Q: What is the target?

A: It is a bacterial clan AA aspartic protease of the TIGR02281 family, possibly just one domain of it.

Q: The binder is a 67-residue minibinder, and these are the starting sequences.

Target: MPLDGTGGAWRVRATLDGSMTGLFLVDTGASLCVLSPAVARRLSLAPGGKAQLQTANGIVTAPLVRLRTVDVGGNRARDVLAVVHAAVPPPLDGIIGLSFLDNFTYSVDPRRHTLRLR

Starting binder: RRRVSYAIAFRGRRGGEEPFPVTVLLFESDRLLSREELERIIERWRRRLRERYPDVELEAEVFYGVQ

Here is the predicted structure of the unmutated complex.
């Protein structure tokens, strides 16, 4: 999925674990993806620990989960880490962060889809 | 006792170029915030972001939901 879309805040559709397609915002400043609790329940994700998440309310500790796969526009990553947090508002299902994006920045020519600020 | 979830998405643009995502602020509030209150939050964070991105025009989009 190209990250150079037009309009909006780069809203993307992502398919999680090959079974659920949702609406996500892209955040290049987020270390991990973020999922709403409803998404985690729908996918029956079991926490494997906790991680810290920076919010505008401050740093919170949130359940850490692992997605088997995440696919954005035909670009699939495996074993993607995410945290679960209730602050994800509708209509969003979550945030796509570096735990997904770094798979493609590392494995794809960065000059085609560089995140460098100019 | 209403809980309101917010996401404020910041998008940047350097003259003539395609916009790019900068950051997304997530937070909760015990009440629905007014437009004025949201604008104050946006402006506070825009100032912080300008320090890291001095030549970037910053746009904000707000998403919210009442629980």

Where does it sit?

A: Its three strands meet target strands carrying W10, R11, L25 to D27 and I95, and target loops around G8, A56 and A87. Every structure and outcome here is computed, and none is confirmed by experiment.

Q: Does E18H/V56L improve or worsen binding?

A: Neither; the prediction looks neutral. In a binder loop, H18 rests against target G5 and H113, where E18 only grazes D4. Binder position 56 makes no lasting contact either way. The starting binder remains the best design so far.

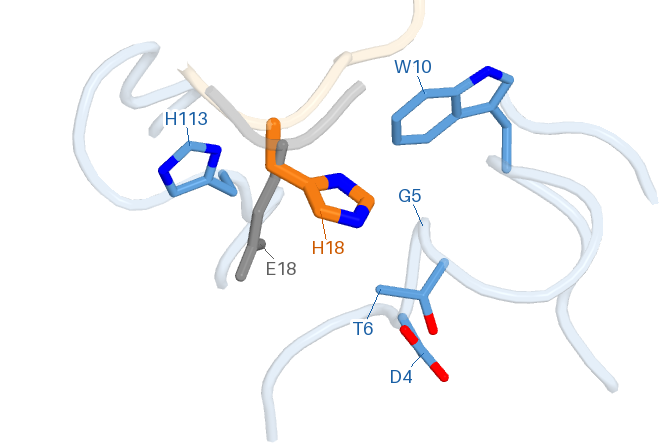
E18H near target D4, G5 and H113, with the old side chain gray, the new one orange and target residues blue. These views use one predicted model apiece and draw its polar contacts as dashes; the text goes by what most predictions agree on, which may be fewer bonds.

Q: Is binding enhanced by E59S/Q67N?

A: No, predicted binding is greatly diminished, and the binder shifts position. On its third strand, residue 59 has no steady contact before or after, and N67 loses glutamine's faint touch on target A86. Such small contact changes do not explain the drop.

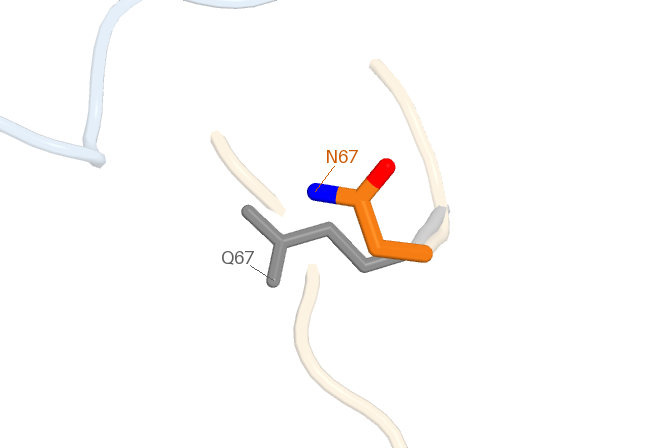
Q67N, with the old binder overlaid on the new pose and no target residue near enough to draw.

Q: Would Y6H/A7K/E61R compromise the binder's hold?

A: Yes, severely in the prediction, which finds no reliable placement. Binder Y6 only skims the target, but A7 sits against target P89 and E61 forms a salt bridge with target R11. Lysine may crowd the proline, and arginine would put like charges together.

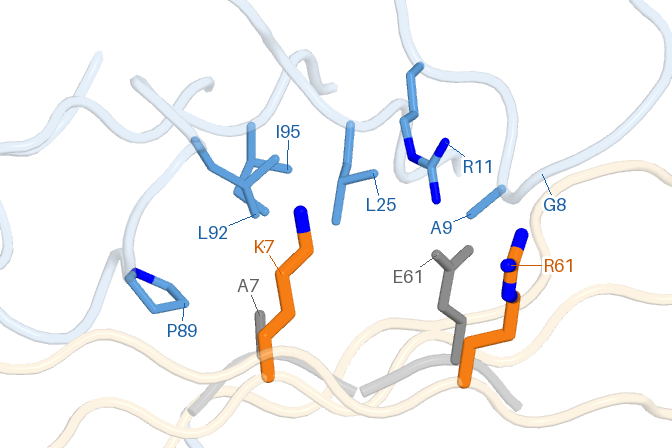
A7K and E61R on the earlier pose, with target R11, L25 and P89.

Q: Does R11H/P21V make the binder less effective?

A: Yes, it is predicted to be far less effective, with no convincing pose. Binder R11, on the first strand, hydrogen bonds to the backbone of target G7 and G8, while P21, on the second, lies against target W10 and V26. Disturbing either could be responsible.

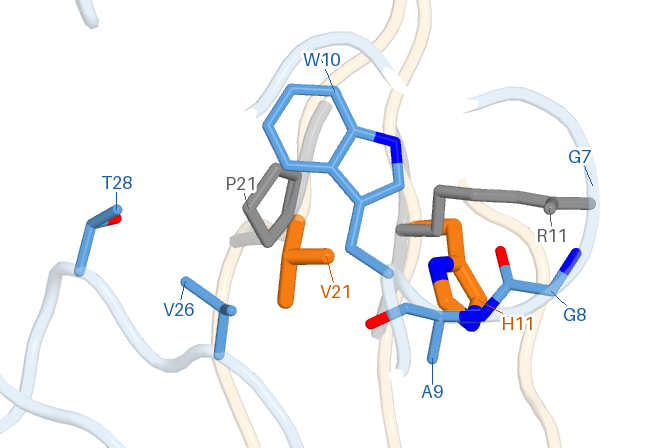
R11H and P21V on the earlier pose, with target G7, G8, W10 and V26.

Q: Does E18H/E61D give a better or a worse binder?

A: A much worse one is predicted, and its placement is uncertain. E18H is tolerated in the first mutant, so suspicion falls on E61D. Aspartate keeps the charge but is one carbon shorter, perhaps too short to pair well with target R11.

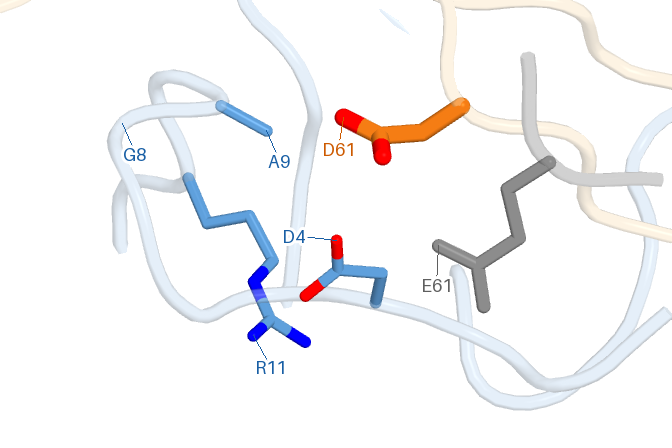
E61D with target G8, A9 and R11.

Q: Does E18D/V22A/A60P improve or worsen binding?

A: It improves predicted binding and becomes the best design so far. On the binder's second strand, V22 only brushes the target, whereas A22 packs against target W10 and forms backbone hydrogen bonds with T28. A smaller side chain may let the backbones approach. However, D18 also loses a faint contact and P60 gains one with target G8, so the credit cannot be assigned.

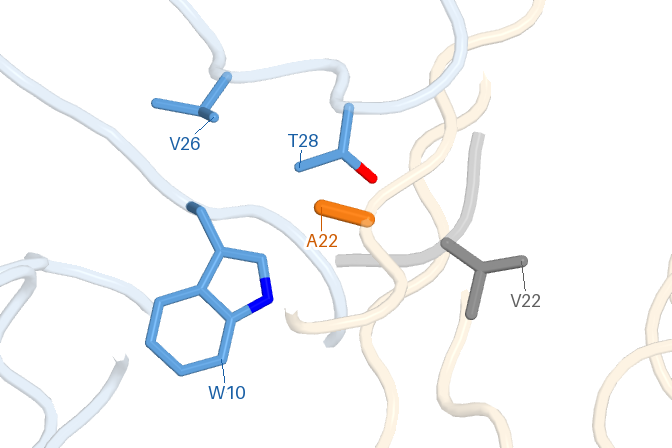
V22A with target W10, V26 and T28.

Q: Is binding enhanced by A9K/E61K/Y64W?

A: No, it is expected to fall sharply, with no dependable pose. Binder A9 nestles against target A9, where lysine may not fit, and K61 would bring a positive charge to target R11 in place of the salt bridge. Binder Y64 merely grazes target P89 and P90.

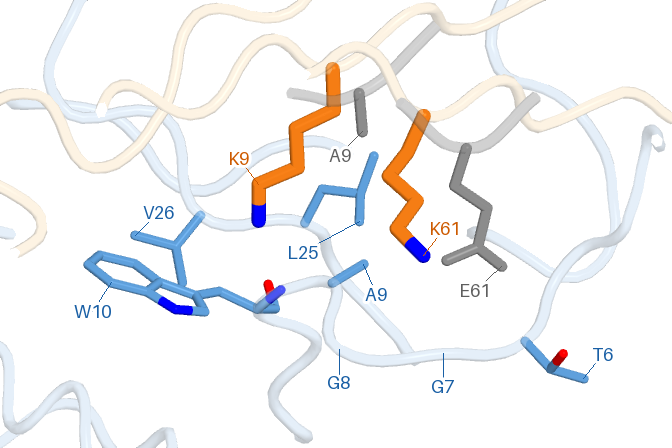
E61K and A9K with target G8, A9, W10 and L25.

Q: Would R1N/E28Q/E59S compromise the hold?

A: Unlikely; the predicted hold stays about the same, and the mutant is not kept. Binder position 1 makes no steady contact. Q28 retains the backbone hydrogen bond to target N57 and adds packing on A86, while S59 loses a backbone bond to target G8.

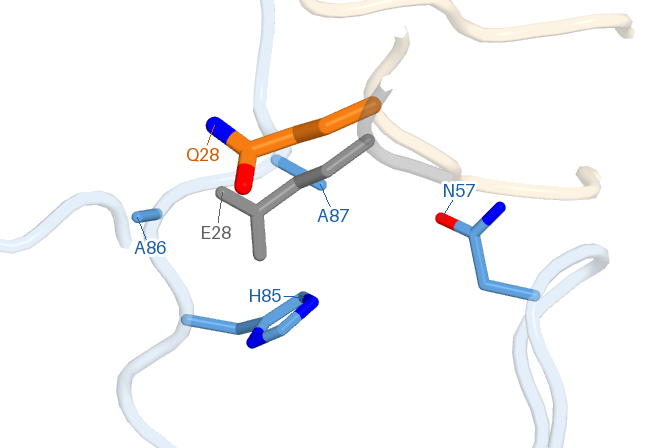
E28Q with target N57, A86 and A87.

Q: Does V24I/L26F/G65S make the binder less effective?

A: Yes, far less in the prediction, which cannot place it confidently. Binder V24 packs against target L25, D27 and I95, and binder L26 against V34 and I95. Both substitutions stay hydrophobic but add bulk, which this patch may not accommodate. Binder G65 has only glancing contact.

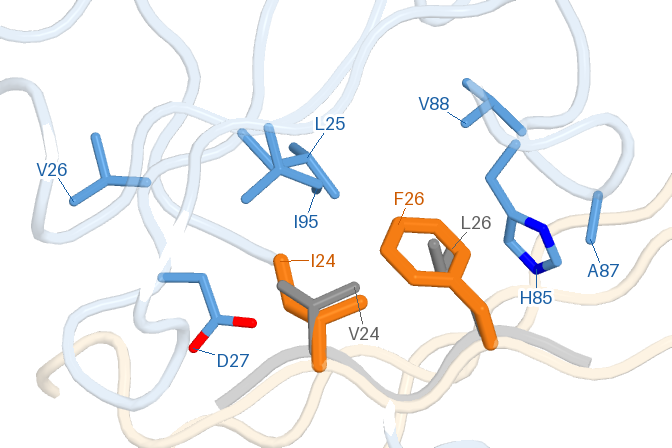
L26F and V24I with target L25, D27, V88 and I95.

Q: Does A9L/R11Y/W45P give a better or a worse binder?

A: A much worse one, by prediction. Binder L9 moves from target A9 to W10, and Y11 touches W10 but lacks arginine's hydrogen bonds to target G7 and G8. In the binder's helix, P45 loses tryptophan's contact with target A56. Proline also cannot donate a backbone hydrogen bond, so it may disrupt the helix.

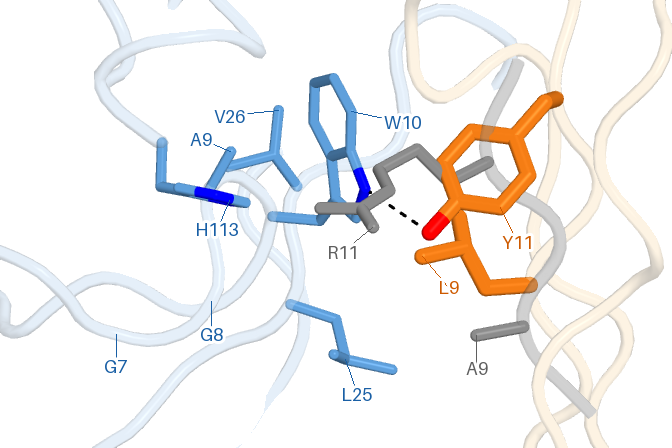
R11Y and A9L with target G7, G8, A9 and W10.

Q: Does T23K/L26F/G65M improve or worsen binding?

A: It greatly worsens predicted binding, leaving no trustworthy pose. Binder T23 and G65 hardly meet the target, so phenylalanine crowding target V34 and I95 is a plausible cause. Yet both mutants with L26F also replace G65, which could matter too.

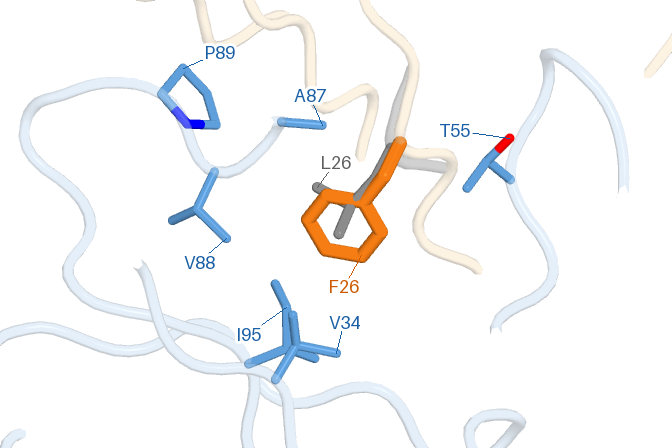
L26F on the earlier pose, with target V34, A87, V88 and I95.

Q: Is binding enhanced by F10M/R11E?

A: Yes, predicted binding is enhanced, making this the best design so far. Binder E11 gives up the bond to target G7 but keeps the backbone bond to G8 and adds hydrogen bonds to target W10 and H113. A carboxylate suits these potential donors. Binder P21 also takes over backbone pairing with target T28 from A22. M10, like F10, scarcely touches target G8, so E11 seems the likelier contributor.

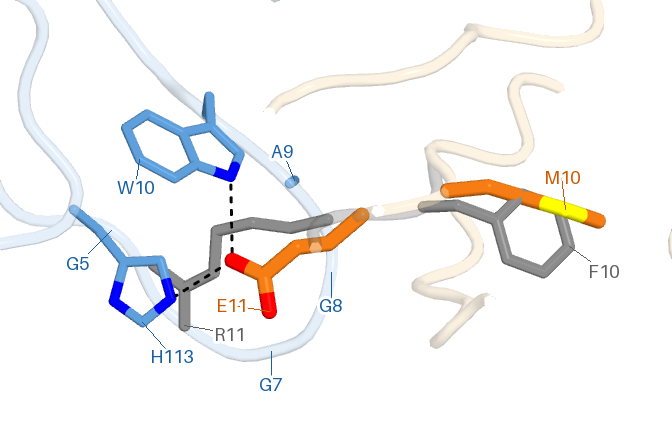
R11E and F10M with target G8, W10 and H113.

Q: Would L25V/E28Q/Q67N compromise the hold?

A: Unlikely; the hold is predicted to tighten, and this becomes the best design so far. Binder V25 packs against target A56, which leucine only grazes, and valine generally suits strands. Q28 regains the backbone bond to target N57, and N67 bonds to the backbone of target A86 instead of V88. E28Q appears earlier in a neutral mutant and Q67N in a much poorer one, so their effects may depend on context.

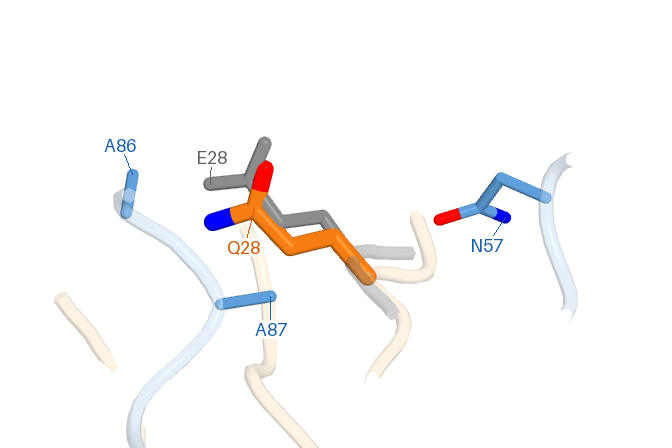
E28Q with target N57, A86 and A87.

Q: Does Y6S/E11D/R48K make the binder less effective?

A: Yes, predicted binding is much weaker, with no settled placement. Binder Y6 and the helix residue R48 only skim the target. The shorter D11 may be unable to span target W10 and H113 as glutamate does.

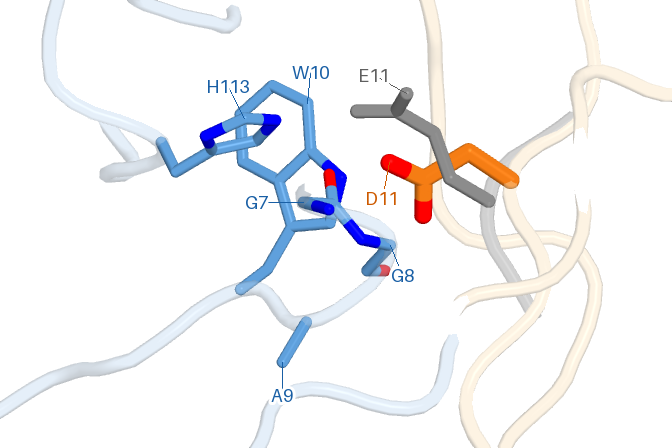
E11D on the earlier pose, with target G8, W10 and H113.

Q: Does E11D/F20I give a better or a worse binder?

A: The prediction is a far worse binder. Its D11 bonds to the backbone of target A9 and W10 and loses H113. Binder I20 gains packing on target W10 and V108, but neighboring P19 and P21 lose W10. This fits a need for glutamate's reach, though F20I may contribute.

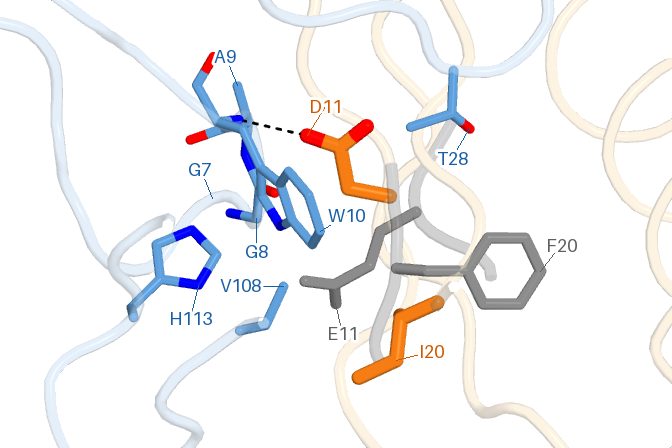
E11D and F20I with target A9, W10, V108 and H113.

Q: Does E59A/V62G/F63D improve or worsen binding?

A: It markedly worsens predicted binding, and no reliable pose emerges. Binder F63 covers target A9, R11, L25 and L92, so aspartate would put a charge on a largely nonpolar surface. Binder E59 and V62 make little contact, although glycine could loosen their strand.

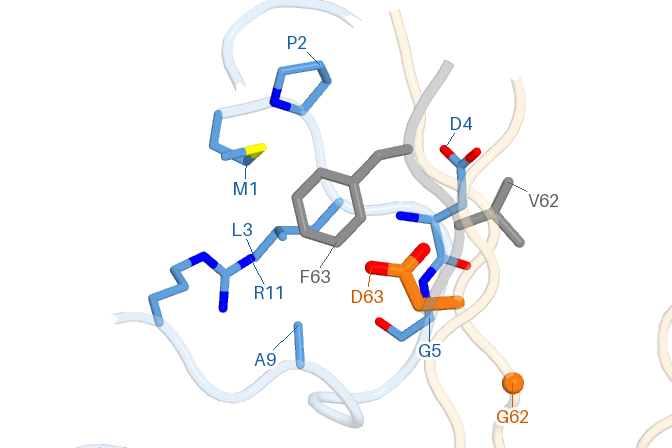
F63D and V62G on the earlier pose, with target P2, A9 and R11.

Q: Is binding enhanced by S5N/P60A/E61Q?

A: No, predicted binding drops steeply and the pose is uncertain. Binder S5 bonds to the backbone of target A86, beside A87 and P89, where asparagine may be too large. Q61 lacks the charge for the salt bridge with target R11, while P60A alters only light contacts.

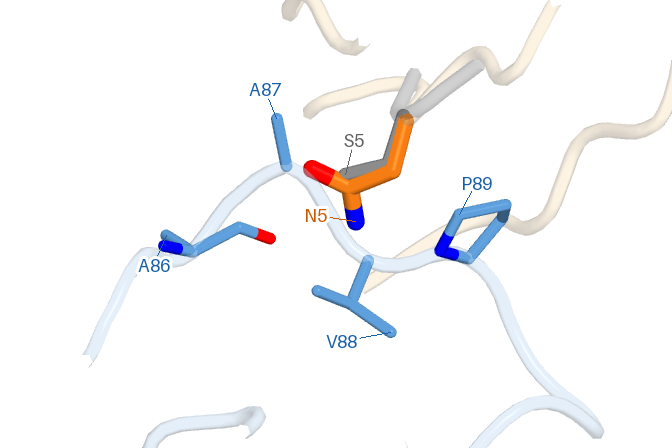
S5N on the earlier pose, with target A86, A87 and P89.

Q: Which design is best overall?

A: The one combining E18D/V22A/A60P, F10M/R11E and L25V/E28Q/Q67N. It is predicted to bind far better than the starting binder, with a confidently modelled interface.

Final binder: RRRVSYAIAMEGRRGGEDPFPATVVLFQSDRLLSREELERIIERWRRRLRERYPDVELEPEVFYGVN

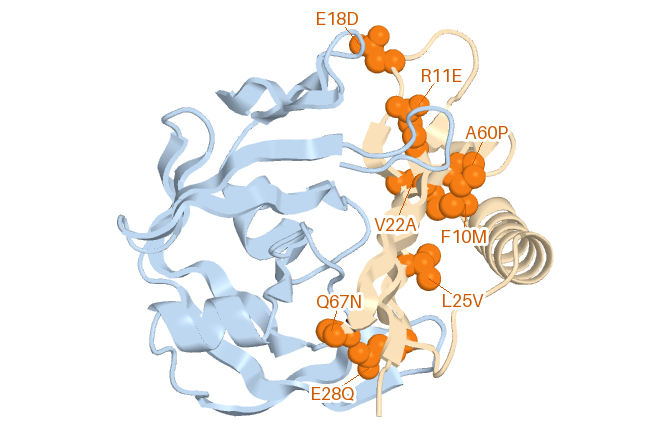
The final complex, with the target pale blue, the binder pale orange and side chains that differ from the start as orange spheres.

Q: What does this target want from a binder?

A: The predictions favor a strand, binder P21 to Q28, whose backbone bonds to target D27 to G29, A56 and N57. Along it they favor proline at 21 against target W10, a small residue at 22, and modest aliphatic side chains at 24 to 26 against target I95, V34 and A56.

They also favor small residues at binder positions 5, 7 and 9, phenylalanine at 63 over target L25 and L92, and two glutamates: binder E11 for target W10 and H113, and binder E61 for target R11.

They argue against shortening either glutamate, removing or reversing the charge at 61, enlarging 24 or 26, charging 63, or putting proline in the helix. Since every mutant combines substitutions, each preference remains an inference.